The target is a Txe/YoeB family addiction module toxin from Actinomycetes.

Target sequence: MRVSFTTAGWEDYRCWQSEDRAVLRRVNRVIDDICRDDPFTGIGKPERLRYGVDAWSRRIDGEHRLVYRVEGESLLILQARYHY

Starting nanobody, numbered sequentially rather than by an antibody scheme: QVQLQESGGGLVQAGGSLRLSCAASGGTFSRYDMGWFRQAPGKEREFVAASDRSGGSTYYADSVRGRFTISRDNAKNTVYLEMNSLKPEDTAVYYCAAGRFIYYNGQVGDVSGFWGQGTQVTVSS

Folding the sequences together gives this model.
Amino acid sequence: MRVSFTTAGWEDYRCWQSEDRAVLRRVNRVIDDICRDDPFTGIGKPERLRYGVDAWSRRIDGEHRLVYRVEGESLLILQARYHY
Amino acid sequence: QVQLQESGGGLVQAGGSLRLSCAASGGTFSRYDMGWFRQAPGKEREFVAASDRSGGSTYYADSVRGRFTISRDNAKNTVYLEMNSLKPEDTAVYYCAAGRFIYYNGQVGDVSGFWGQGTQVTVSS
């Protein structure tokens, strides 16, 4: 599975490199799990978004979620920071 | 923790105007995208309008573009929805939302869940 990012998703991902590498490692673990088997089951309590955008979320930690779409054999990361 | 309170709803004749307000408290207002969603009876909640946290970008559902205007006043911690040329199809409960919204391919989704209790807008023919 190919991993791609929107601009917002890439900015989130890159910020973790300097702000909190433990969070970055958790993000990578979640991405690896999405790519390993079924993208819609696994770690981080996968949930489909309720509104608008056809996407899923997974918990990174108590504060942050990974938001993604699966488009064919590609994984598109929309967001990797915050969940209010 | 942010709390949101909508106001300004009511009964209005088709072609009329209303201004909705949403006051935010309990958080740093400038850190949130703010938006309006609506739900008519028997229908799913739908996106209406959003203002990003900088206030530099606004987004609208196609059904309201050109008729509704979202704005925000950071000094008052308030977001507004100016609704003009109202139609009976605009009848719904309007909800204010705050958080970080997902913007993709012209669509707006909401991963975070800070919501007001809603204000009823009824447009009579």

Every structure and every effect on binding described here comes from computation, not from experiment.

The first candidate swaps serine 112 to tryptophan in the binder's CDR3 loop, where the serine only grazes target His83 and Tyr84. Predicted affinity is about maintained, so the starting design remains the current lead. The indole lies against target Leu49, Ser57, Arg65, Val67 and His83, but binder Arg100 leaves target Tyr84, which may offset the gain.

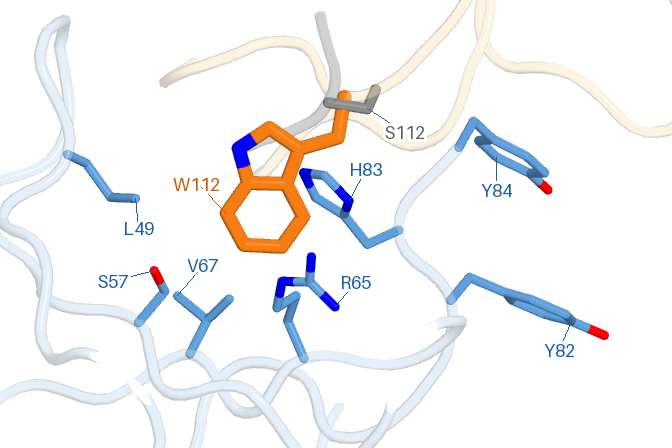
Serine 112 to tryptophan, with the old side chain gray, the new one orange and target residues blue, including Leu49, Arg65 and His83. Only one of the repeated predictions is pictured each time, with dashes for its possible hydrogen bonds; the text follows the consensus of the predictions, so the two can differ.

Next come two CDR3 swaps, tyrosine 104 to tryptophan and valine 108 to phenylalanine. The tyrosine rests on target Val53, Arg69, Leu76 and Leu78 and hydrogen-bonds to Glu71, while the valine skims target Gly52 and Val53. Interaction is predicted to be disfavoured, and the pair is dropped. No reliable pose emerges, so crowding by the larger rings is only a guess.

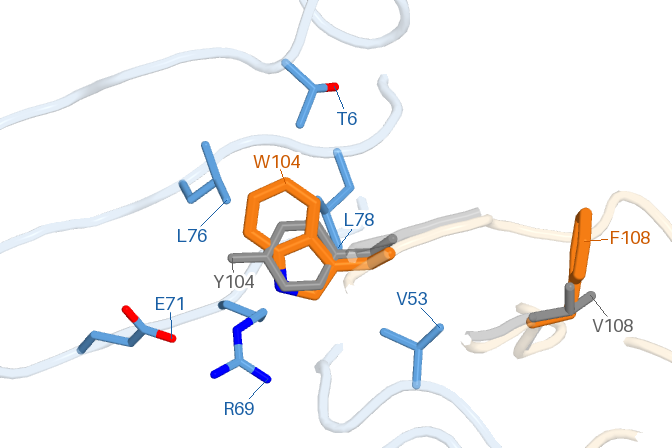
Tyrosine 104 to tryptophan and valine 108 to phenylalanine, near target Val53, Arg69, Glu71 and Leu78.

Aspartate 110 to phenylalanine replaces a CDR3 residue in faint contact with target Tyr51. The model expects this variant to bind more tightly, and it becomes the current lead. Its backbone now hydrogen-bonds to that of target Tyr51. Binder Arg31, Arg100 and Tyr104 reach target Tyr84, Tyr82 and Thr6, respectively, although Arg100 gives up target Gln79, Tyr84 and a salt bridge to Asp12. Since the new bond involves only backbone atoms, the ring may help indirectly, by resettling the loop.

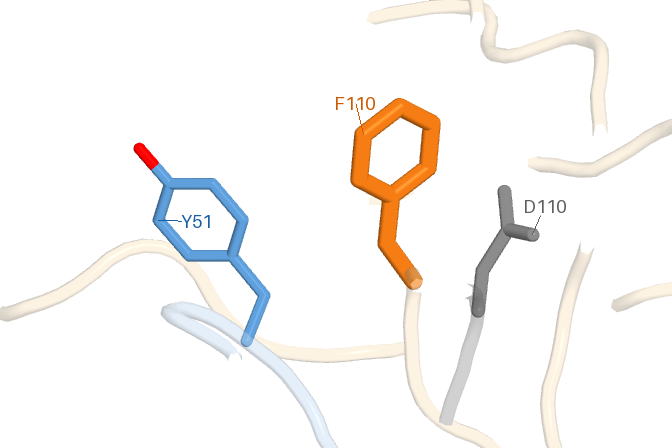
Aspartate 110 to phenylalanine, beside target Tyr51.

Phenylalanine 101 to tryptophan enlarges a CDR3 ring that hardly reaches target Gln79. Against the current lead, predicted binding is weaker, so the phenylalanine stays. The variant cannot be placed with confidence, leaving no contacts to explain the loss.

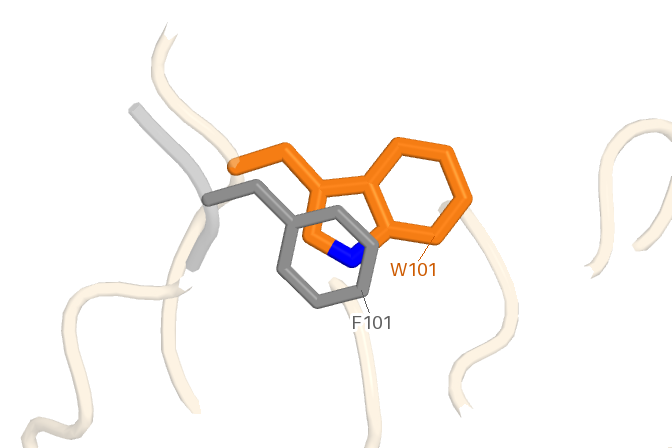
Phenylalanine 101 to tryptophan, with no target residue close enough to draw.

In CDR1, arginine 31 to lysine alters a side chain lying against target Tyr84. Computed affinity is essentially unchanged, and the arginine is kept. The lysine merely brushes target Tyr82, suggesting that the arginine's packing contributes little here.

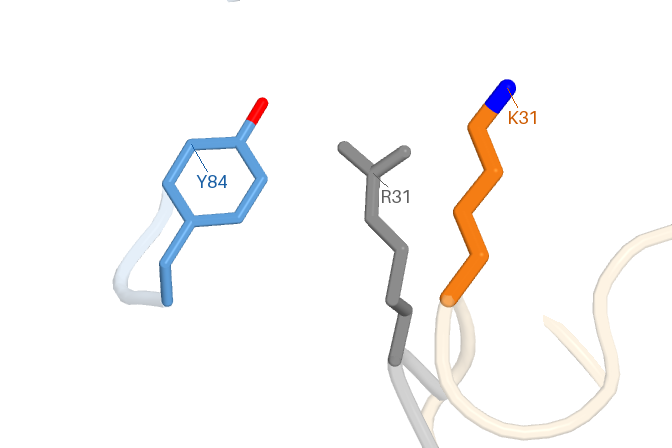
Arginine 31 to lysine, beside target Tyr84.

Another candidate combines valine 108 to serine with phenylalanine 110 to tyrosine. The valine lightly touches target Tyr51, Gly52 and Val53, and the phenylalanine makes the backbone bond to target Tyr51. Interaction is expected to be disfavoured, and neither swap is kept. Both add a hydroxyl, which may be costly to bury, but the pose is too uncertain to tell.

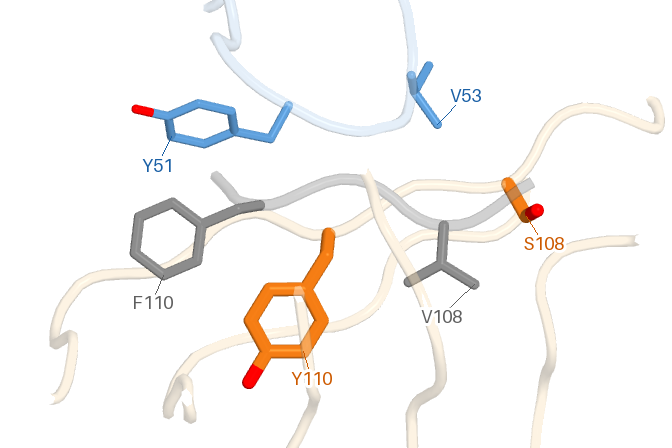
Valine 108 to serine and phenylalanine 110 to tyrosine, laid onto the earlier design's pose by target Tyr51 and Val53.

Arginine 53 to proline, in CDR2, comes with isoleucine 102 to phenylalanine, in CDR3. The arginine contacts target His83 and hydrogen-bonds to its backbone, while the isoleucine nestles among target Val53, Val67, Leu78 and Gln79. This variant is predicted to bind less tightly than the current lead and is set aside. It has no dependable pose, but proline cannot donate that hydrogen bond, and phenylalanine may be too bulky for the patch.

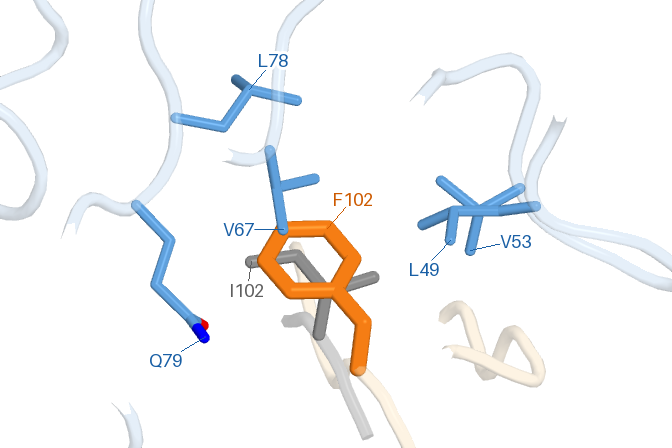
Isoleucine 102 to phenylalanine, among target Leu49, Val53, Val67, Leu78 and Gln79.

Glycine 109 to proline is paired with phenylalanine 110 to leucine. The CDR3 glycine skirts target Tyr51, Gly52 and Val53, next to the phenylalanine's backbone bond. Compared with the current lead, modelled binding is far weaker, and the pair is discarded. No trustworthy pose is available. Proline may distort the backbone, or leucine may be a poor substitute for the ring.

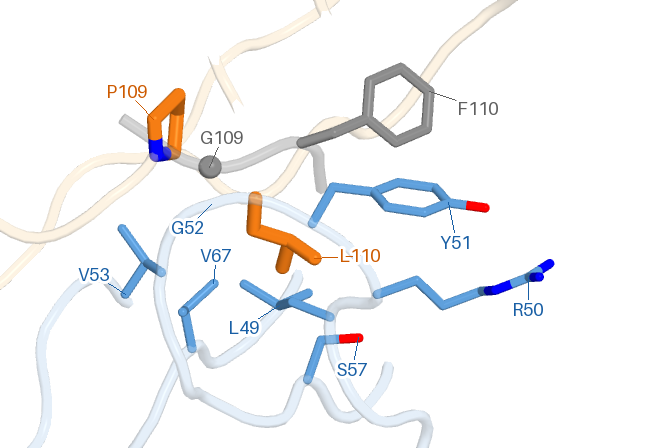
Glycine 109 to proline and phenylalanine 110 to leucine, laid onto the earlier design's pose near target Leu49, Tyr51 and Val53.

The next candidate swaps glycine 109 to glutamine and serine 112 to tyrosine. The glycine has the same light contacts, and the serine just reaches target Arg65. Predicted affinity falls sharply, so the current lead stands. Again the pose is unresolved. Both candidates lacking binder Gly109 fare badly, hinting that the loop needs its small size or flexibility, though neither tests this alone.

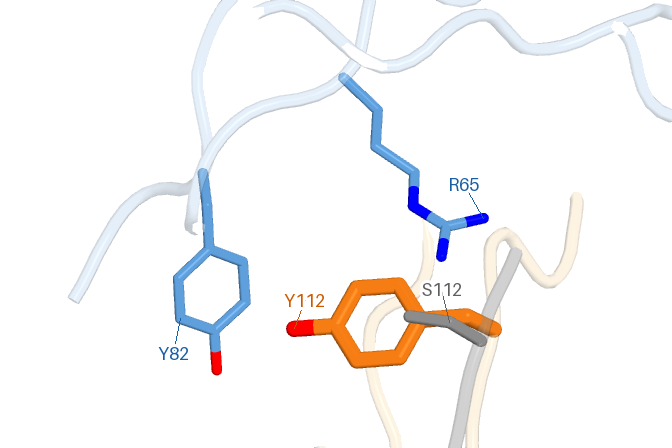
Serine 112 to tyrosine, laid onto the earlier design's pose near target Arg65 and Tyr82.

Glycine 113 to aspartate adds a charge at a CDR3 position with no lasting target contact. Interaction is predicted to be favoured, making this the current lead. The aspartate forms a salt bridge with target Arg65 and a backbone hydrogen bond to target Arg59, so charge pairing probably helps. The wider interface shifts too. Binder Phe37 moves from target Tyr51 to Arg50, binder Phe47 and Tyr59 meet target Tyr51 as binder Arg45 leaves it, and binder Ile102 loses target Gln79.

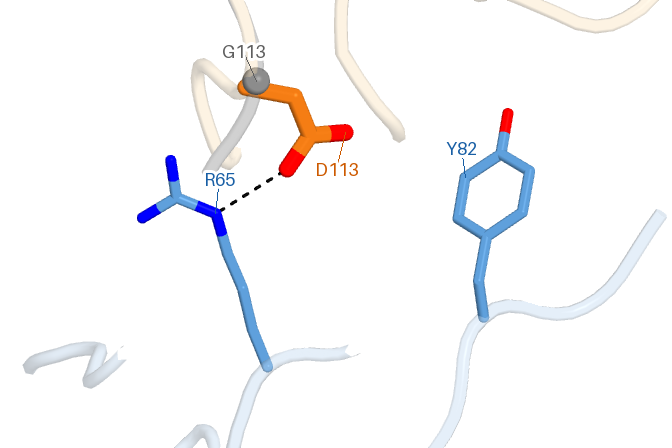
Glycine 113 to aspartate, with the old binder laid onto the new pose, near target Arg65 and Tyr82.

Isoleucine 102 to methionine now accompanies serine 112 to isoleucine. The old isoleucine sits on target Leu49, Val53 and Val67, and the serine's backbone hydrogen-bonds to target Arg65. The variant is expected to bind more tightly and takes over as the current lead. Binder Met102 adds target Leu78, and binder Ile112 leans on target Arg50, while binder Tyr104 and Val111 lose target Leu76 and Arg65, respectively. Extra nonpolar packing is a plausible cause, but neither swap can be credited separately.

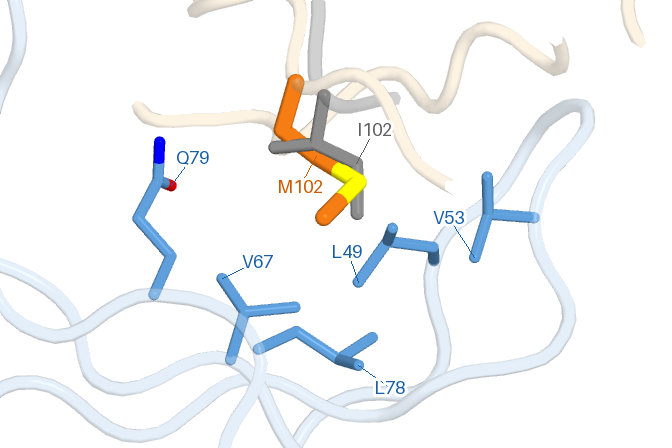
Isoleucine 102 to methionine, among target Leu49, Val53, Val67, Leu78 and Gln79.

Arginine 100 to glutamine changes a CDR3 residue that touches target Tyr82, hydrogen-bonds to the backbone of target Glu63 and sits near the like charge of target Arg65. Relative to the current lead, computed binding is much weaker, and the candidate is dropped. The glutamine hydrogen-bonds to target Arg65, and binder Asp33 and Arg53 gain target Tyr82. However, binder Phe37, Tyr59 and Met102 lose target Arg50, Tyr51 and Val53, respectively, which may outweigh any relief from repulsion.

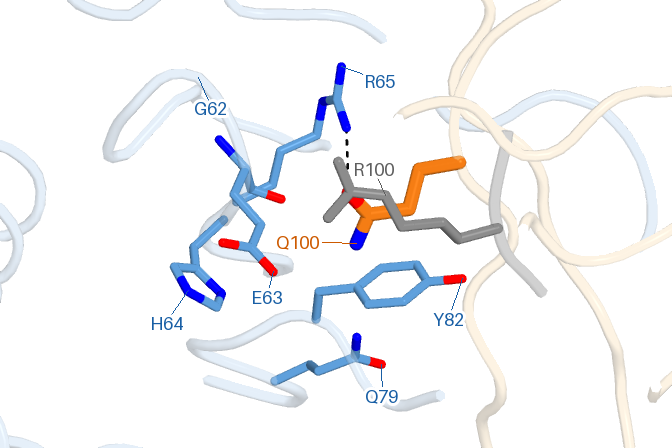
Arginine 100 to glutamine, near target Glu63, Arg65, Gln79 and Tyr82.

Arginine 100 to glutamine is then combined with methionine 102 to isoleucine. The arginine starts with the same neighbours, and the methionine covers target Leu49, Val53, Val67 and Leu78. Predicted affinity increases, and both swaps enter the current lead. The glutamine now hydrogen-bonds to target Gln79 and the His83 backbone while resting on Tyr82. The isoleucine keeps all the methionine's partners except Leu78, and binder Tyr104 regains target Leu76. Only position 102 separates this candidate from the previous one, so isoleucine suits binder Gln100 far better than methionine does, perhaps by seating the loop differently.

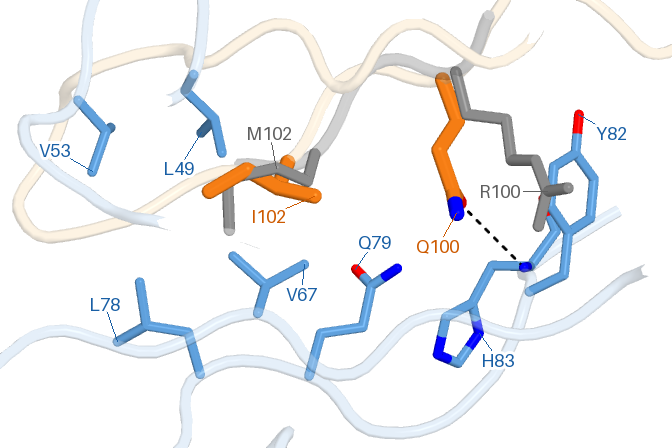
Arginine 100 to glutamine and methionine 102 to isoleucine, near target Val53, Val67, Gln79, Tyr82 and His83.

Tyrosine 103 to arginine affects a CDR3 residue with no consistent target partner. Modelled interaction is about unaffected, and the tyrosine stays. The arginine finds no partner either, which probably explains the tolerance, although binder Gln100 loses its bond to target His83 and binder Val108 slips off target Tyr51.

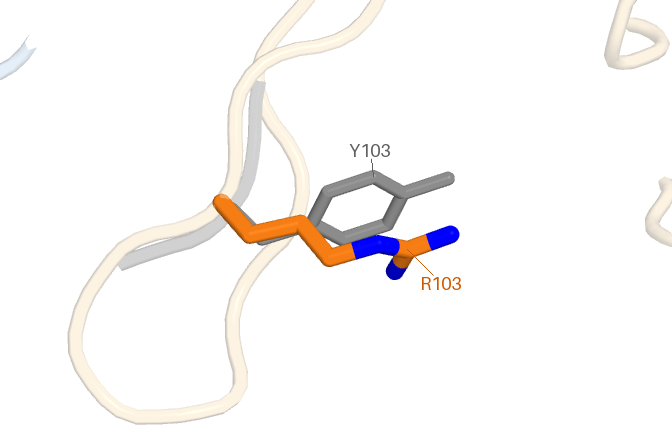
Tyrosine 103 to arginine, with no target residue near enough to show.

Aspartate 52 to asparagine, in CDR2, joins phenylalanine 101 to glutamine, in CDR3. Neither original residue steadily touches the target. The variant is predicted to bind far less tightly than the current lead and is not kept. The replacements make no steady contact either, but binder Arg31 loses target Tyr82 and Tyr84, and binder Arg53 trades target His83 for Tyr82. One or both original residues may therefore support the shape of the loops.

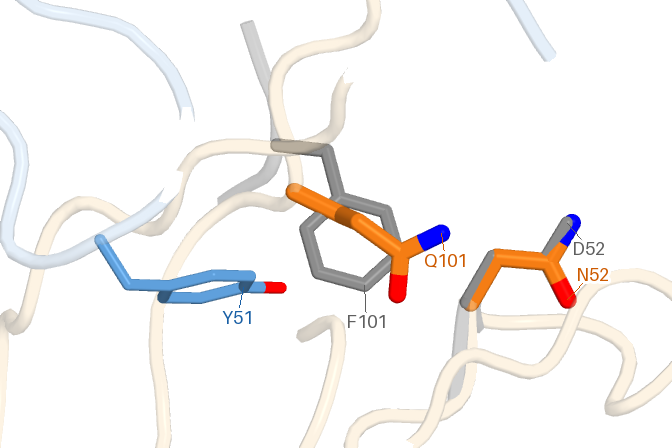
Aspartate 52 to asparagine and phenylalanine 101 to glutamine, with the old binder laid onto the new pose and target Tyr51 drawn.

Tyrosine 104 to asparagine exchanges a ring that contacts target Thr6, Val53, Arg69, Leu76 and Leu78. Beside the current lead, predicted binding is far weaker, so the tyrosine remains. The asparagine hydrogen-bonds to target Gln79 and the Leu78 backbone, but apparently cannot replace the ring's broad packing. Although binder Asp113 gains a salt bridge to target Arg59, binder Arg31 and Arg53 lose contacts along target Tyr82 to Tyr84.

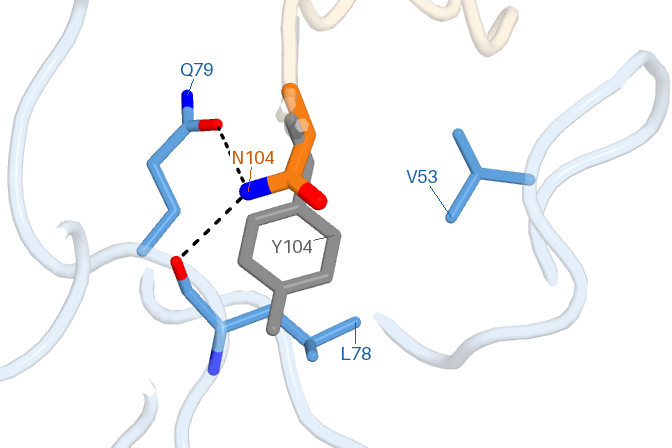
Tyrosine 104 to asparagine, with the old binder laid onto the new pose, near target Val53, Leu78 and Gln79.

The best design overall carries arginine 100 to glutamine, aspartate 110 to phenylalanine, serine 112 to isoleucine and glycine 113 to aspartate. It is predicted to bind far better than the starting nanobody, with moderate confidence in the modelled interface.

Final sequence: QVQLQESGGGLVQAGGSLRLSCAASGGTFSRYDMGWFRQAPGKEREFVAASDRSGGSTYYADSVRGRFTISRDNAKNTVYLEMNSLKPEDTAVYYCAAGQFIYYNGQVGFVIDFWGQGTQVTVSS

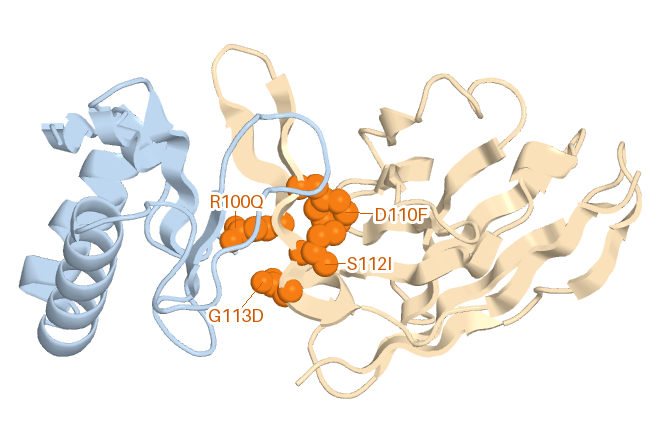
The whole final complex, with the target pale blue, the binder pale orange and side chains that differ from the start as orange spheres.

Against this target, the predictions favour an interface carried mainly by CDR3. Binder Ile102 and Tyr104 supply a branched aliphatic group and an aromatic ring for the hydrophobic surface of target Leu49, Val53, Val67, Leu76 and Leu78. Nonpolar binder Val108 and Phe110 lie against target Tyr51 and pair their backbones with its loop. An acidic residue at binder position 113 complements target Arg65, and a neutral amide at 100 suits target Gln79 and His83 when binder residue 102 is isoleucine. Around these, binder Phe37, Ile112 and Trp115 meet target Arg50, while binder Phe47 and Tyr59 contact target Tyr51.

The predictions argue against a small polar residue at binder position 104, tryptophan at 101, and Gln100 together with Met102. Less certainly, because the swaps come in pairs, they also discourage replacing binder Gly109 or Phe110, or putting larger rings at 102, 104 and 108.